# Reading a nanobody interface on a Lambovirus zinc finger domain protein, one mutation at a time

## The tryptophan and its surroundings

The target has only one tryptophan, and it sits on a helix within the site studied here. Tryptophan has the largest side chain of the twenty amino acids, flat and mostly nonpolar, so a binder that covers it can bury a good deal of greasy surface. The target is the DNA-binding phage zinc finger domain-containing protein from Lambovirus, and the sequence used may be one domain of it. The binder is a nanobody, a single antibody domain that usually touches its target through three loops, CDR1, CDR2 and CDR3.

Target sequence: MQQDVINVTCPRCKARPGEQCGGRAKLDMAGNRIHAARASRYCEAFNLAVDAWGHLKISAENVSLGQTDPKRIAYHREQFSKKMDKVRALI

Starting nanobody sequence: EVQLVESGGGLVQAGDSLRLSCTASGRTSSFYPMAWFRQAPGKEREFVSVIFPFVSVADYADSVRGRFSISADSAKNTVYLQMNSLKPEDTAVYYCAVGTSFNANLLDKPEGYDHWGQGTQVTVSS

The two are predicted to dock like this:
């Protein structure tokens, strides 16, 4: 979770995935130099991904329970895809 | 560019276990799904398993459910496929793939994946 922050482009210094931030960046628990803005962007992406995954789980649970309203299943799958597109834009 | 390298294939006997590894390099993220597909001679590539590494949630083809287990080590950018109770029908070239499309309806289809490894041969003798 926290180790994945370095794999997001920093919005402040533009450090690429895998590269440490420059300038006045703080050290994280793994010893990487990380701007706070980079960590915030990762947390935003992570929370969206968790929310998106929740929709996919609801869709799968409805099918396994035989509650196969196509509109409800399609809604949750659409929410998953839309939220993961936002995740892609953040990272 | 993403590059994927599979390893761990080999020749085993029915009932044996084998563990495949796939290491990703280049622009990667734990938010992207990673999957295993396999292709037997004369057949189409078929879905085996997928994982979302950021939440460690996985899914499987019915033919391998209960026998295979997919896992991820995000610190190493590596995904594993633990294959237990192997059968001759599991004989195939196994491919690792990474998707950058998040279409839920394509997760079990090759069209949902943009980058592929070279494959590793698994042969299960009776």
């Amino acid at each position: 979770m926290q180790q994945d922050v370095i794999n997001v482009t920093c919005p402040r210094c533009k450090a690429r995935p895998g590269e440490q931030c420059g300038g006045r960046a703080k050290l994280d628990m793994a010893g990487n130099r990380i701007h706070a803005a980079r960590a915030s962007r990762y947390c935003e992406a992570f929370n969206l991904a968790v929310d998106a995954w929740g929709h996919l789980k609801i869709s799968a649970e409805n099918v396994s329970l035989g509650q196969t309203d196509p509109k409800r299943i399609a809604y949750h799958r659409e929410q998953f895809s839309k939220k993961m597109d936002k995740v892609r834009a953040l990272i | 560019e993403v590059q994927l390298v599979e390893s761990g294939g080999g020749l085993v006997q029915a009932g044996d276990s084998l563990r495949l590894s796939c290491t990703a390099s280049g622009r990667t993220s734990s938010f992207y799904p990673m999957a295993w597909f396999r292709q037997a001679p004369g057949k189409e590539r078929e879905f085996v398993s997928v994982i979302f590494p950021f939440v460690s949630v996985a899914d499987y083809a019915d033919s391998v459910r209960g026998r295979f287990s997919i896992s991820a080590d995000s610190a190493k950018n590596t995904v594993y496929l633990q294959m237990n109770s192997l059968k001759p029908e599991d004989t195939a070239v196994y491919y690792c793939a990474v998707g950058t499309s998040f279409n839920a309806n394509l997760l079990d289809k090759p069209e949902g994946y943009d980058h592929w490894g070279q494959g590793t041969q698994v042969t299960v003798s009776s």

Residues are numbered sequentially along each chain, not by an antibody scheme. Every structure and every verdict on binding below is computed; nothing has been measured.

The tryptophan is Trp53. In the starting model, three CDR2 residues of the nanobody lie against it: Phe52, Val55 and Val57. Phe52 also reaches the target's Phe80, while Phe54 touches Ala49. From CDR1, Phe31 packs into a largely nonpolar patch made by the target's Tyr42, Ala45, Phe46, Ala49, Val87 and Ile91. Arg27 hydrogen-bonds through its side chain to the backbone of Ile91. CDR3 covers the more polar side, where Asn105 hydrogen-bonds to the target's Arg77, and Phe102 packs on Met84 and Arg88.

Each variant below is compared with the parent sequence, meaning the best design so far. A variant that ranks ahead becomes the new parent; otherwise its mutations are dropped.

## CDR1 and the CDR3 tip

The variant F31Y + L107F is predicted to be deleterious. In the parent sequence, Phe31 fills the nonpolar patch described above, while Leu107, in CDR3, only grazes the target's Leu56. The model of the variant is too uncertain to show what replaces these contacts. Tyrosine is phenylalanine with a polar hydroxyl added, and that group may sit poorly among nonpolar neighbors. Because the two mutations arrive together, the loss can't be assigned to either one.

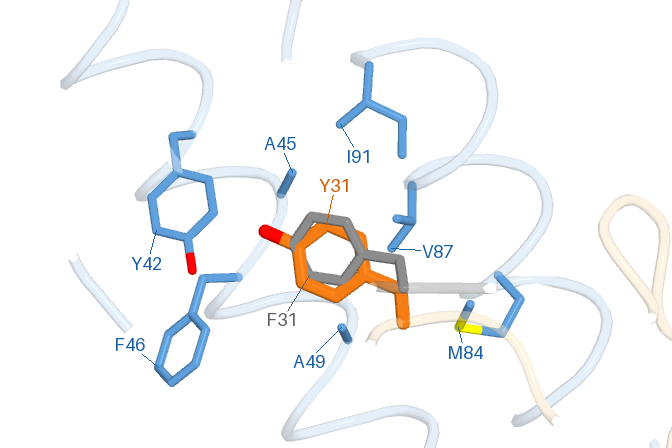
Close-up of F31Y, with the old side chain gray, the new one orange, and the target's Tyr42, Ala45, Phe46, Ala49, Met84, Val87 and Ile91 blue. In every panel, a dashed line is a polar contact in that particular model; the text goes by what most predictions agree on, which may be fewer bonds.

T28I + L107P comes out behind in the prediction. Both positions start at the margin: Thr28 in CDR1 brushes the target's Asn7, and Leu107 brushes Leu56. Contacts this slight do not explain a plain loss, and the variant's own placement is not reliable enough to read. One possibility is that proline, which restricts the backbone, disturbs the shape of CDR3, but the pairing leaves that untested.

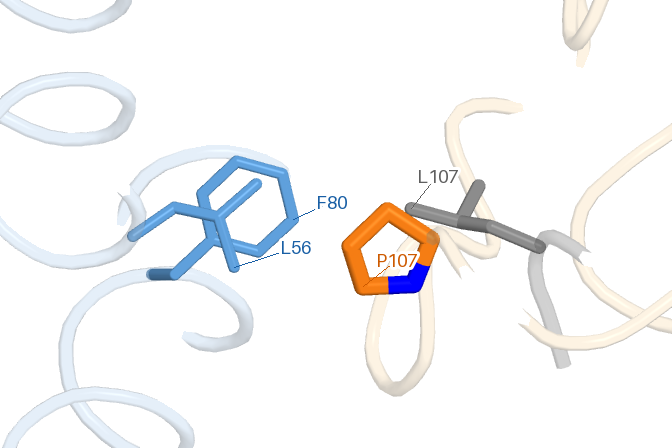
Close-up of L107P, with the target's Leu56 and Phe80.

For A104S, the prediction is again deleterious. Ala104 sits in CDR3, where its small methyl group lies against the target's Arg77 and Phe80. Serine is nearly the same size but carries a hydroxyl, and this added polarity probably suits the ring of Phe80 less well. The new contacts can't be checked, since the model does not settle on a trustworthy arrangement.

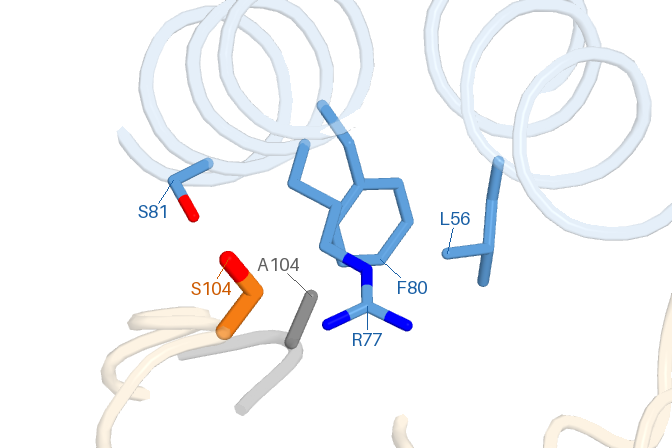
Close-up of A104S, with the target's Leu56, Arg77, Phe80 and Ser81.

The variant F102D is predicted to be deleterious as well. Phe102, also in CDR3, packs its ring on the target's Met84 and Arg88, while its backbone hydrogen-bonds to Ser81. Aspartate is short and negatively charged, so it likely gives up the nonpolar contact with Met84, even though its charge might seem attractive beside Arg88. No dependable pose is available to show where the acid goes.

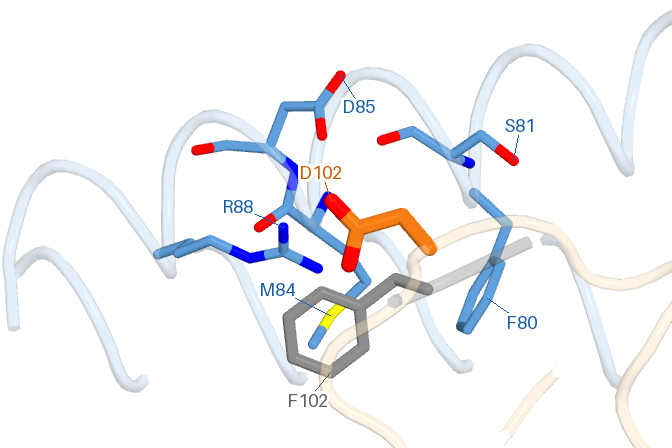
Close-up of F102D, with the target's Phe80, Ser81, Met84, Asp85 and Arg88.

Y32R + L107V comes out behind its parent in the prediction. Tyr32, in CDR1, rests against the target's Ile91, and Leu107 still has only its faint touch on Leu56. Arg88 lies just three positions before Ile91 in the target chain, so a second positive charge may be unwelcome in this neighborhood. That remains a guess: the variant's interface is not modelled with confidence, and L107V could also contribute.

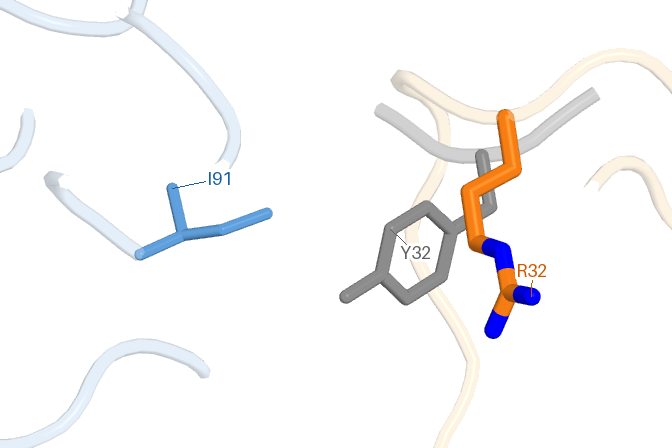
Close-up of Y32R, with the target's Ile91.

## The nonpolar patch between CDR1 and CDR2

F31A + A58R is predicted to be strongly beneficial, and both mutations carry forward into a new parent sequence. The whole pose shifts. Ala31 leaves the nonpolar patch and now packs on the target's Arg88, as does Tyr32. Phe54, from CDR2, adds Tyr42 and Ala45 to its contacts, so it begins to take over ground that Phe31 held. The hydrogen bonds from Ser30 to the target's Asp4 and from the backbone of Thr100 to Arg88 are lost along the way.

A plausible reading is that the smaller alanine makes room for Phe54 to enter the patch. Position 58, in CDR2, has no steady target contact before or after, so the contacts give A58R no visible role. Still, neither mutation is tried alone here, and the credit stays shared.

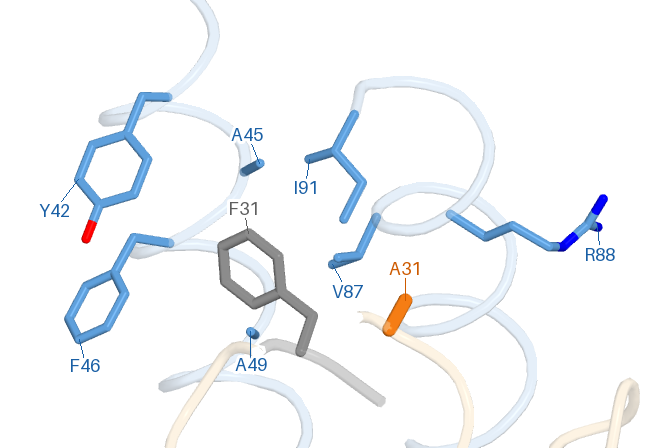
Close-up of F31A, with the target's Tyr42, Ala45, Phe46, Ala49, Val87, Arg88 and Ile91.

## CDR2 against Trp53

The variant F52W is predicted to be strongly deleterious. Phe52 lies against both Trp53 and Phe80 of the target, an aromatic side chain facing two others. Tryptophan keeps the aromatic character but is larger, and its extra bulk may not fit in the space that phenylalanine occupies. The model offers no clear pose to test that idea.

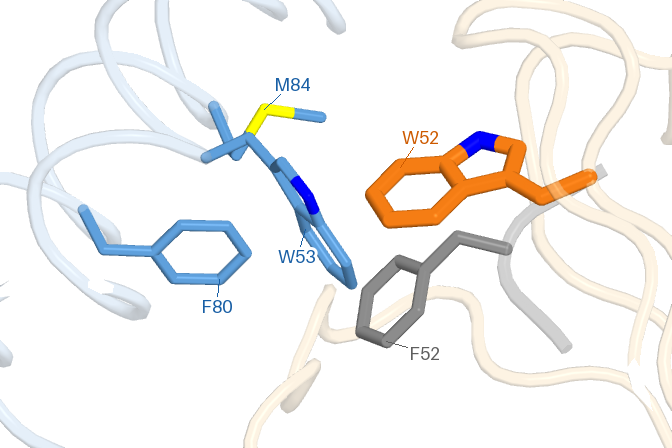
Close-up of F52W, with the target's Trp53, Phe80 and Met84.

V57G comes out ahead in the prediction, by a plain margin, and becomes part of the parent sequence. This may look odd at first, because Val57 packs on Trp53 and glycine has no side chain with which to do so; only a faint touch remains. The gains are next door. Val55 now packs on the target's Ala49 and Val50, and Phe54 reaches Val8. Removing the valine side chain probably relieves crowding, letting its neighbors settle closer. One direct contact is traded for several others.

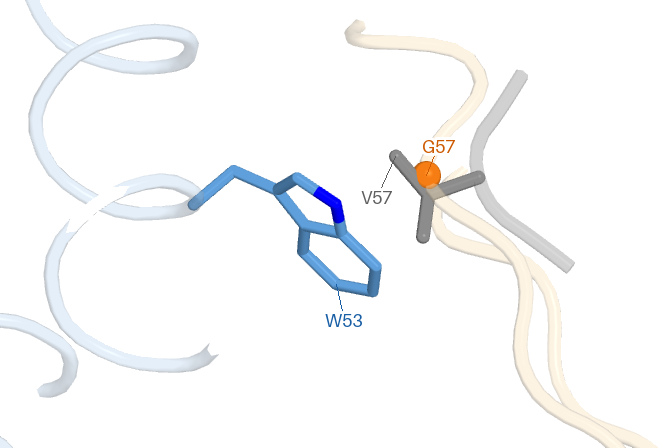
Close-up of V57G, with the target's Trp53.

With F52N, the prediction is strongly deleterious. Here the new interface can be read. Asn52 still packs on Trp53 but no longer on Phe80. Val55 picks up Phe46 and Trp53, and Ala104 picks up Phe80, yet other contacts disappear: Ala31 with Arg88, Phe54 with Val8, and Phe102 with Ser81. A small, polar amide is likely a poor substitute for a phenylalanine ring between two aromatic residues, and the gains elsewhere do not make up for it.

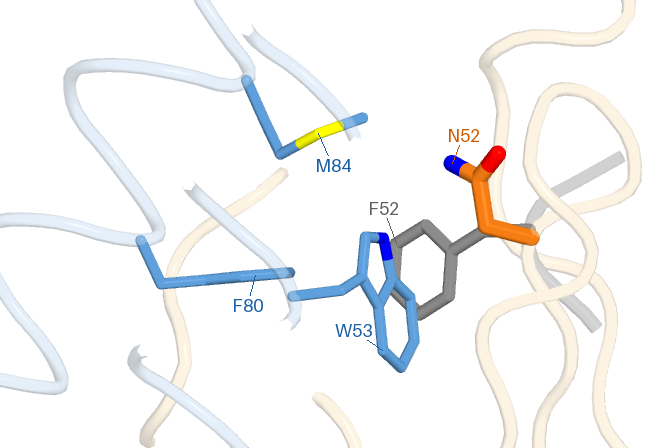
Close-up of F52N, with the target's Trp53, Phe80 and Met84.

## Around Arg88

A31G + F102Y is predicted to be strongly deleterious. Ala31 packs on the target's Arg88 in the parent sequence, whereas Gly31 merely skims Ile91. Tyr102 keeps the backbone hydrogen bond to Ser81 and the packing on Met84, and it gains Phe80, but it gives up packing on Ser81, Asp85 and Arg88. Elsewhere, Phe54 loses Val8 and Leu107 loses Leu56, while Val55 gains Phe46 and Ala104 gains both packing on Phe80 and a backbone hydrogen bond to Ser81. The common thread may be weaker cover over Arg88, which both mutated positions stop touching. Which mutation costs more is unknown.

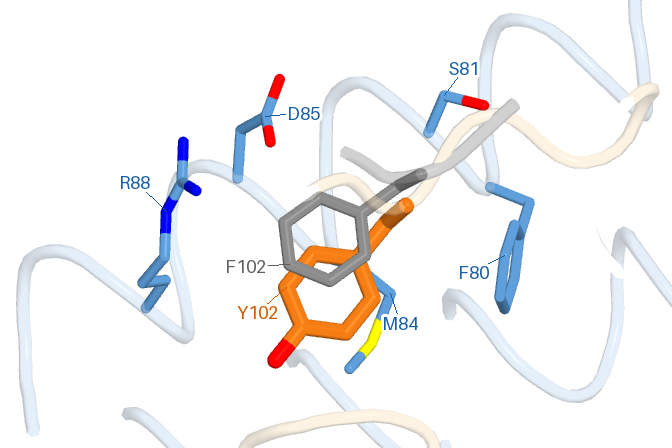
Close-up of F102Y, with the target's Phe80, Ser81, Met84, Asp85 and Arg88.

The variant P53L + A104G falls far behind in the prediction. Pro53, in CDR2, has no steady contact with the target, and Ala104 packs on Arg77. Glycine removes the methyl group that makes this contact, which may be part of the cost, but a single small contact hardly accounts for so large a drop. The variant's pose is too doubtful to fill the gap, and P53L may matter too.

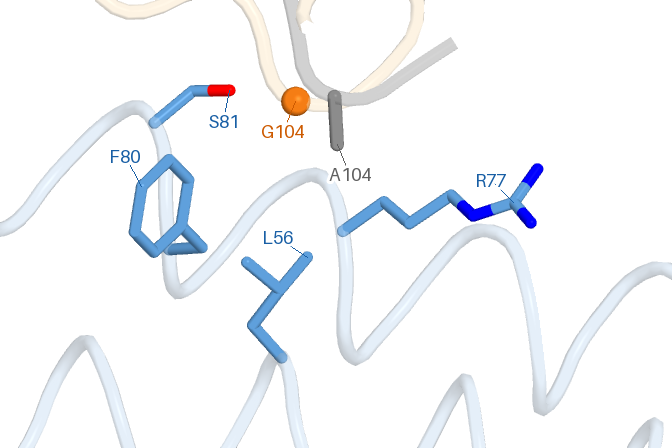
Close-up of A104G, with the target's Leu56, Arg77, Phe80 and Ser81.

Y32E is predicted to be beneficial, again by a plain margin, and joins the parent sequence. Tyr32 already packs on the target's Arg88. Glu32 keeps that packing and adds a salt bridge, a pairing of opposite charges, while neighboring Ser29 now packs on Arg88 as well. Charge is the likely reason: a negative side chain complements the positive arginine in a way that neutral tyrosine cannot.

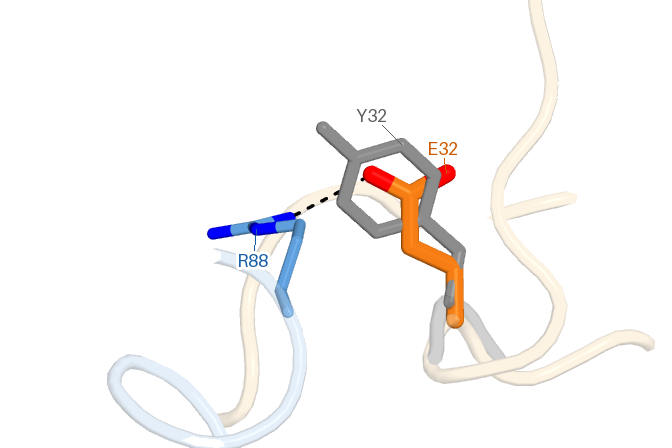
Close-up of Y32E, with the target's Arg88.

## The CDR2 tip and the far side of CDR3

F54N is predicted to be strongly deleterious. By this stage Phe54 packs on the target's Tyr42, Ala45, Phe46, Ala49, Val87 and Ile91, exactly the six residues that Phe31 covers in the starting design. Asparagine is smaller and polar, so it probably cannot fill this patch or match its nonpolar character. The model gives no firm view of what it does instead.

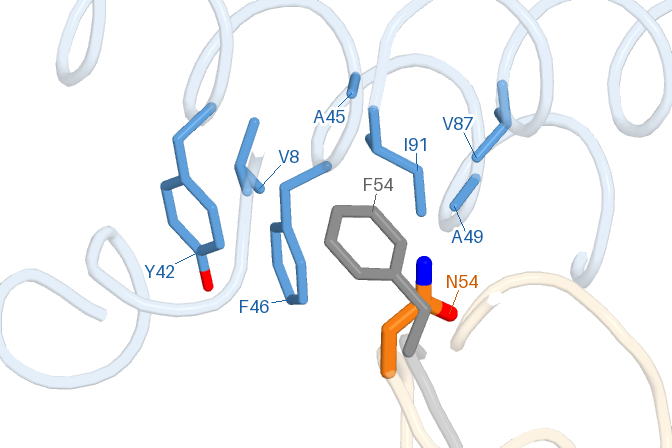
Close-up of F54N, laid onto the earlier design's pose, with the target's Val8, Tyr42, Ala45, Phe46, Ala49, Val87 and Ile91.

F102G + L107Y lands far behind in the prediction. In the parent sequence, Phe102 packs on the target's Ser81, Met84, Asp85 and Arg88, and Leu107 now has real contacts, with Leu56 and Phe80. Glycine leaves no side chain to cover the first group, which is a likely source of loss. L107Y may add to it, and with no reliable pose the two effects can't be separated.

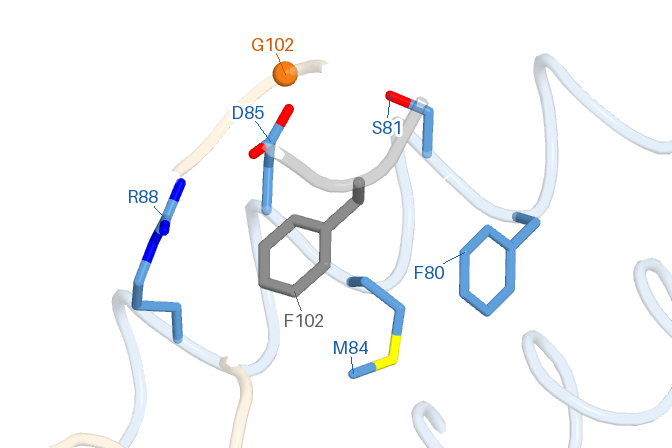
Close-up of F102G, laid onto the earlier design's pose, with the target's Phe80, Ser81, Met84, Asp85 and Arg88.

## The edges of CDR2 and CDR1

The variant G57F is predicted to be deleterious. Phe57 does make new contacts, packing on the target's Val50 and Trp53, while Phe52 gains Met84 and Val55 gains Phe46. But Val55 loses Val50, the residue Phe57 now occupies. A bulky side chain here probably crowds its neighbors, which agrees with the result for V57G. More contact at one position need not mean a better interface.

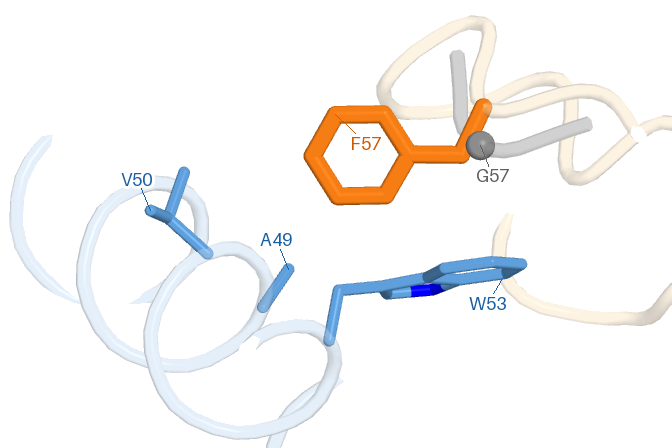
Close-up of G57F, with the target's Ala49, Val50 and Trp53.

S30G comes out behind in the prediction. Ser30 barely meets the target's Ile91, and Gly30 has no steady contact at all. The more telling change is at Glu32, which stops packing on Arg88. Glycine makes a backbone more flexible, so the mutation may loosen CDR1 and disturb its neighbor.

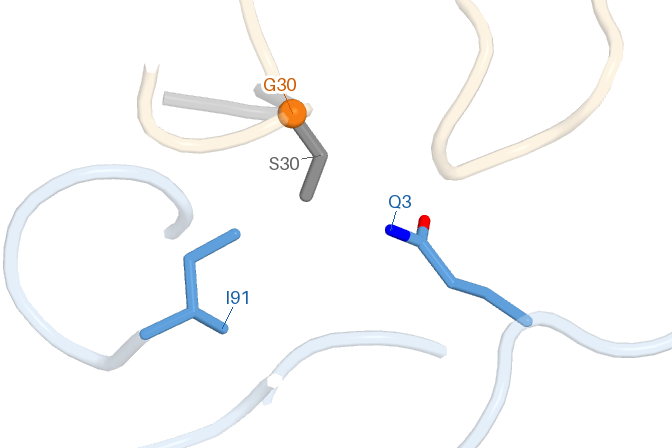
Close-up of S30G, with the target's Gln3 and Ile91.

R58K is predicted to be neutral. Arg58 only skirts Trp53, and Lys58 does the same. The positive charge is kept and the contact is minor, so little change is unsurprising.

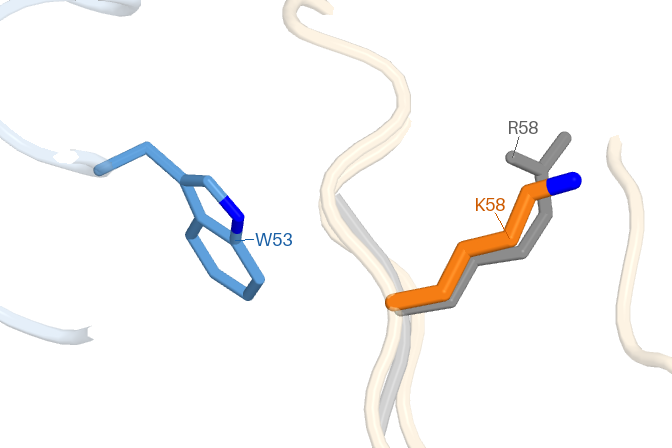
Close-up of R58K, with the target's Trp53.

R58F is also predicted to be neutral. Phenylalanine removes the charge and brings an aromatic ring, yet it too makes only glancing contact with Trp53. Position 58 seems to lie too far out for its side chain to matter much.

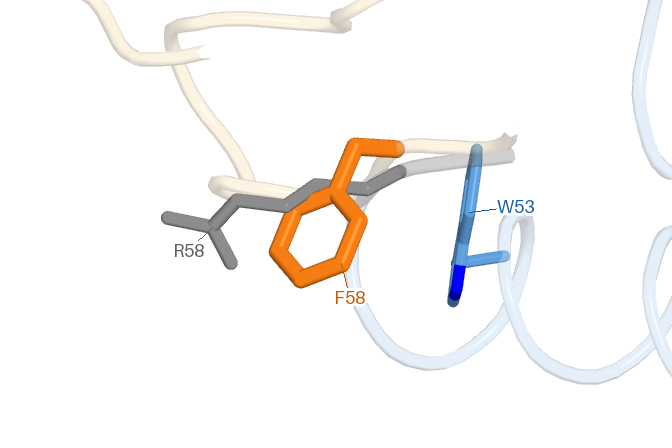
Close-up of R58F, with the target's Trp53.

## The complete interface

The overall best design is the parent sequence that contains F31A, A58R, V57G and Y32E. It is predicted to be far better than the starting nanobody, and its modelled interface is confident.

Final nanobody sequence: EVQLVESGGGLVQAGDSLRLSCTASGRTSSAEPMAWFRQAPGKEREFVSVIFPFVSGRDYADSVRGRFSISADSAKNTVYLQMNSLKPEDTAVYYCAVGTSFNANLLDKPEGYDHWGQGTQVTVSS

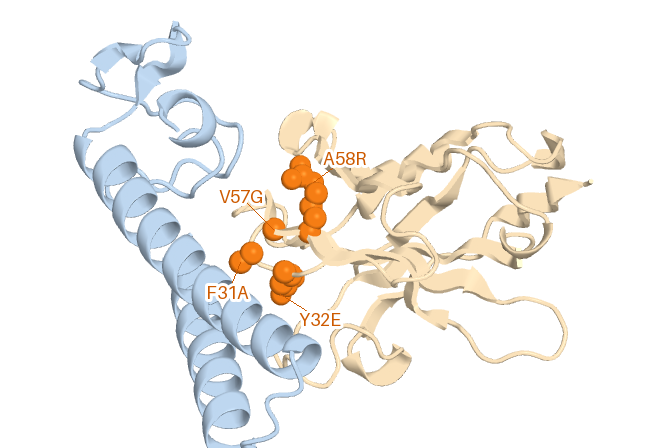
The whole final complex, with the target pale blue, the binder pale orange, and the side chains that differ from the start shown as orange spheres.

## What this target wants from a binder

The predictions favor a binder that fills the target's nonpolar patch with one aromatic side chain from CDR2. Phe54 does this in the final design, and asparagine there is strongly disfavored. Position 31 is then best kept small. Alanine is the favored choice, though it arrived with A58R, and the tyrosine and glycine variants also carried second mutations.

Beside Trp53 and Phe80, the predictions favor phenylalanine at position 52, with both the larger tryptophan and the polar asparagine far behind. Glycine at 57 ranks above valine and phenylalanine, apparently because it leaves room for Val55, which was never varied itself.

Arg88 calls for a negative partner, and Glu32 supplies it. Arginine at 32 ranked behind tyrosine, but only alongside L107V. Ser30 is worth keeping even though it hardly touches the target.

In CDR3, Phe102 looks important: aspartate alone is unfavorable, and tyrosine and glycine fared badly in combinations. Ala104 should stay small and nonpolar; serine alone is disfavored, while glycine was tried only with P53L. Leucine at 107 outranked four replacements, but always with another mutation present, so that preference is tentative. Asn105, which hydrogen-bonds to Arg77, and Thr100, whose backbone hydrogen-bonds to Arg88, appear in the final interface but were never tested.

Position 58 tolerates arginine, lysine or phenylalanine about equally, which makes it a reasonable place to adjust other properties. The broader lesson is to judge a mutation by what it does to its neighbors as well as by its own contacts: the predictions favor leaving space at 31 and 57 so that Phe54 and Val55 can do the packing.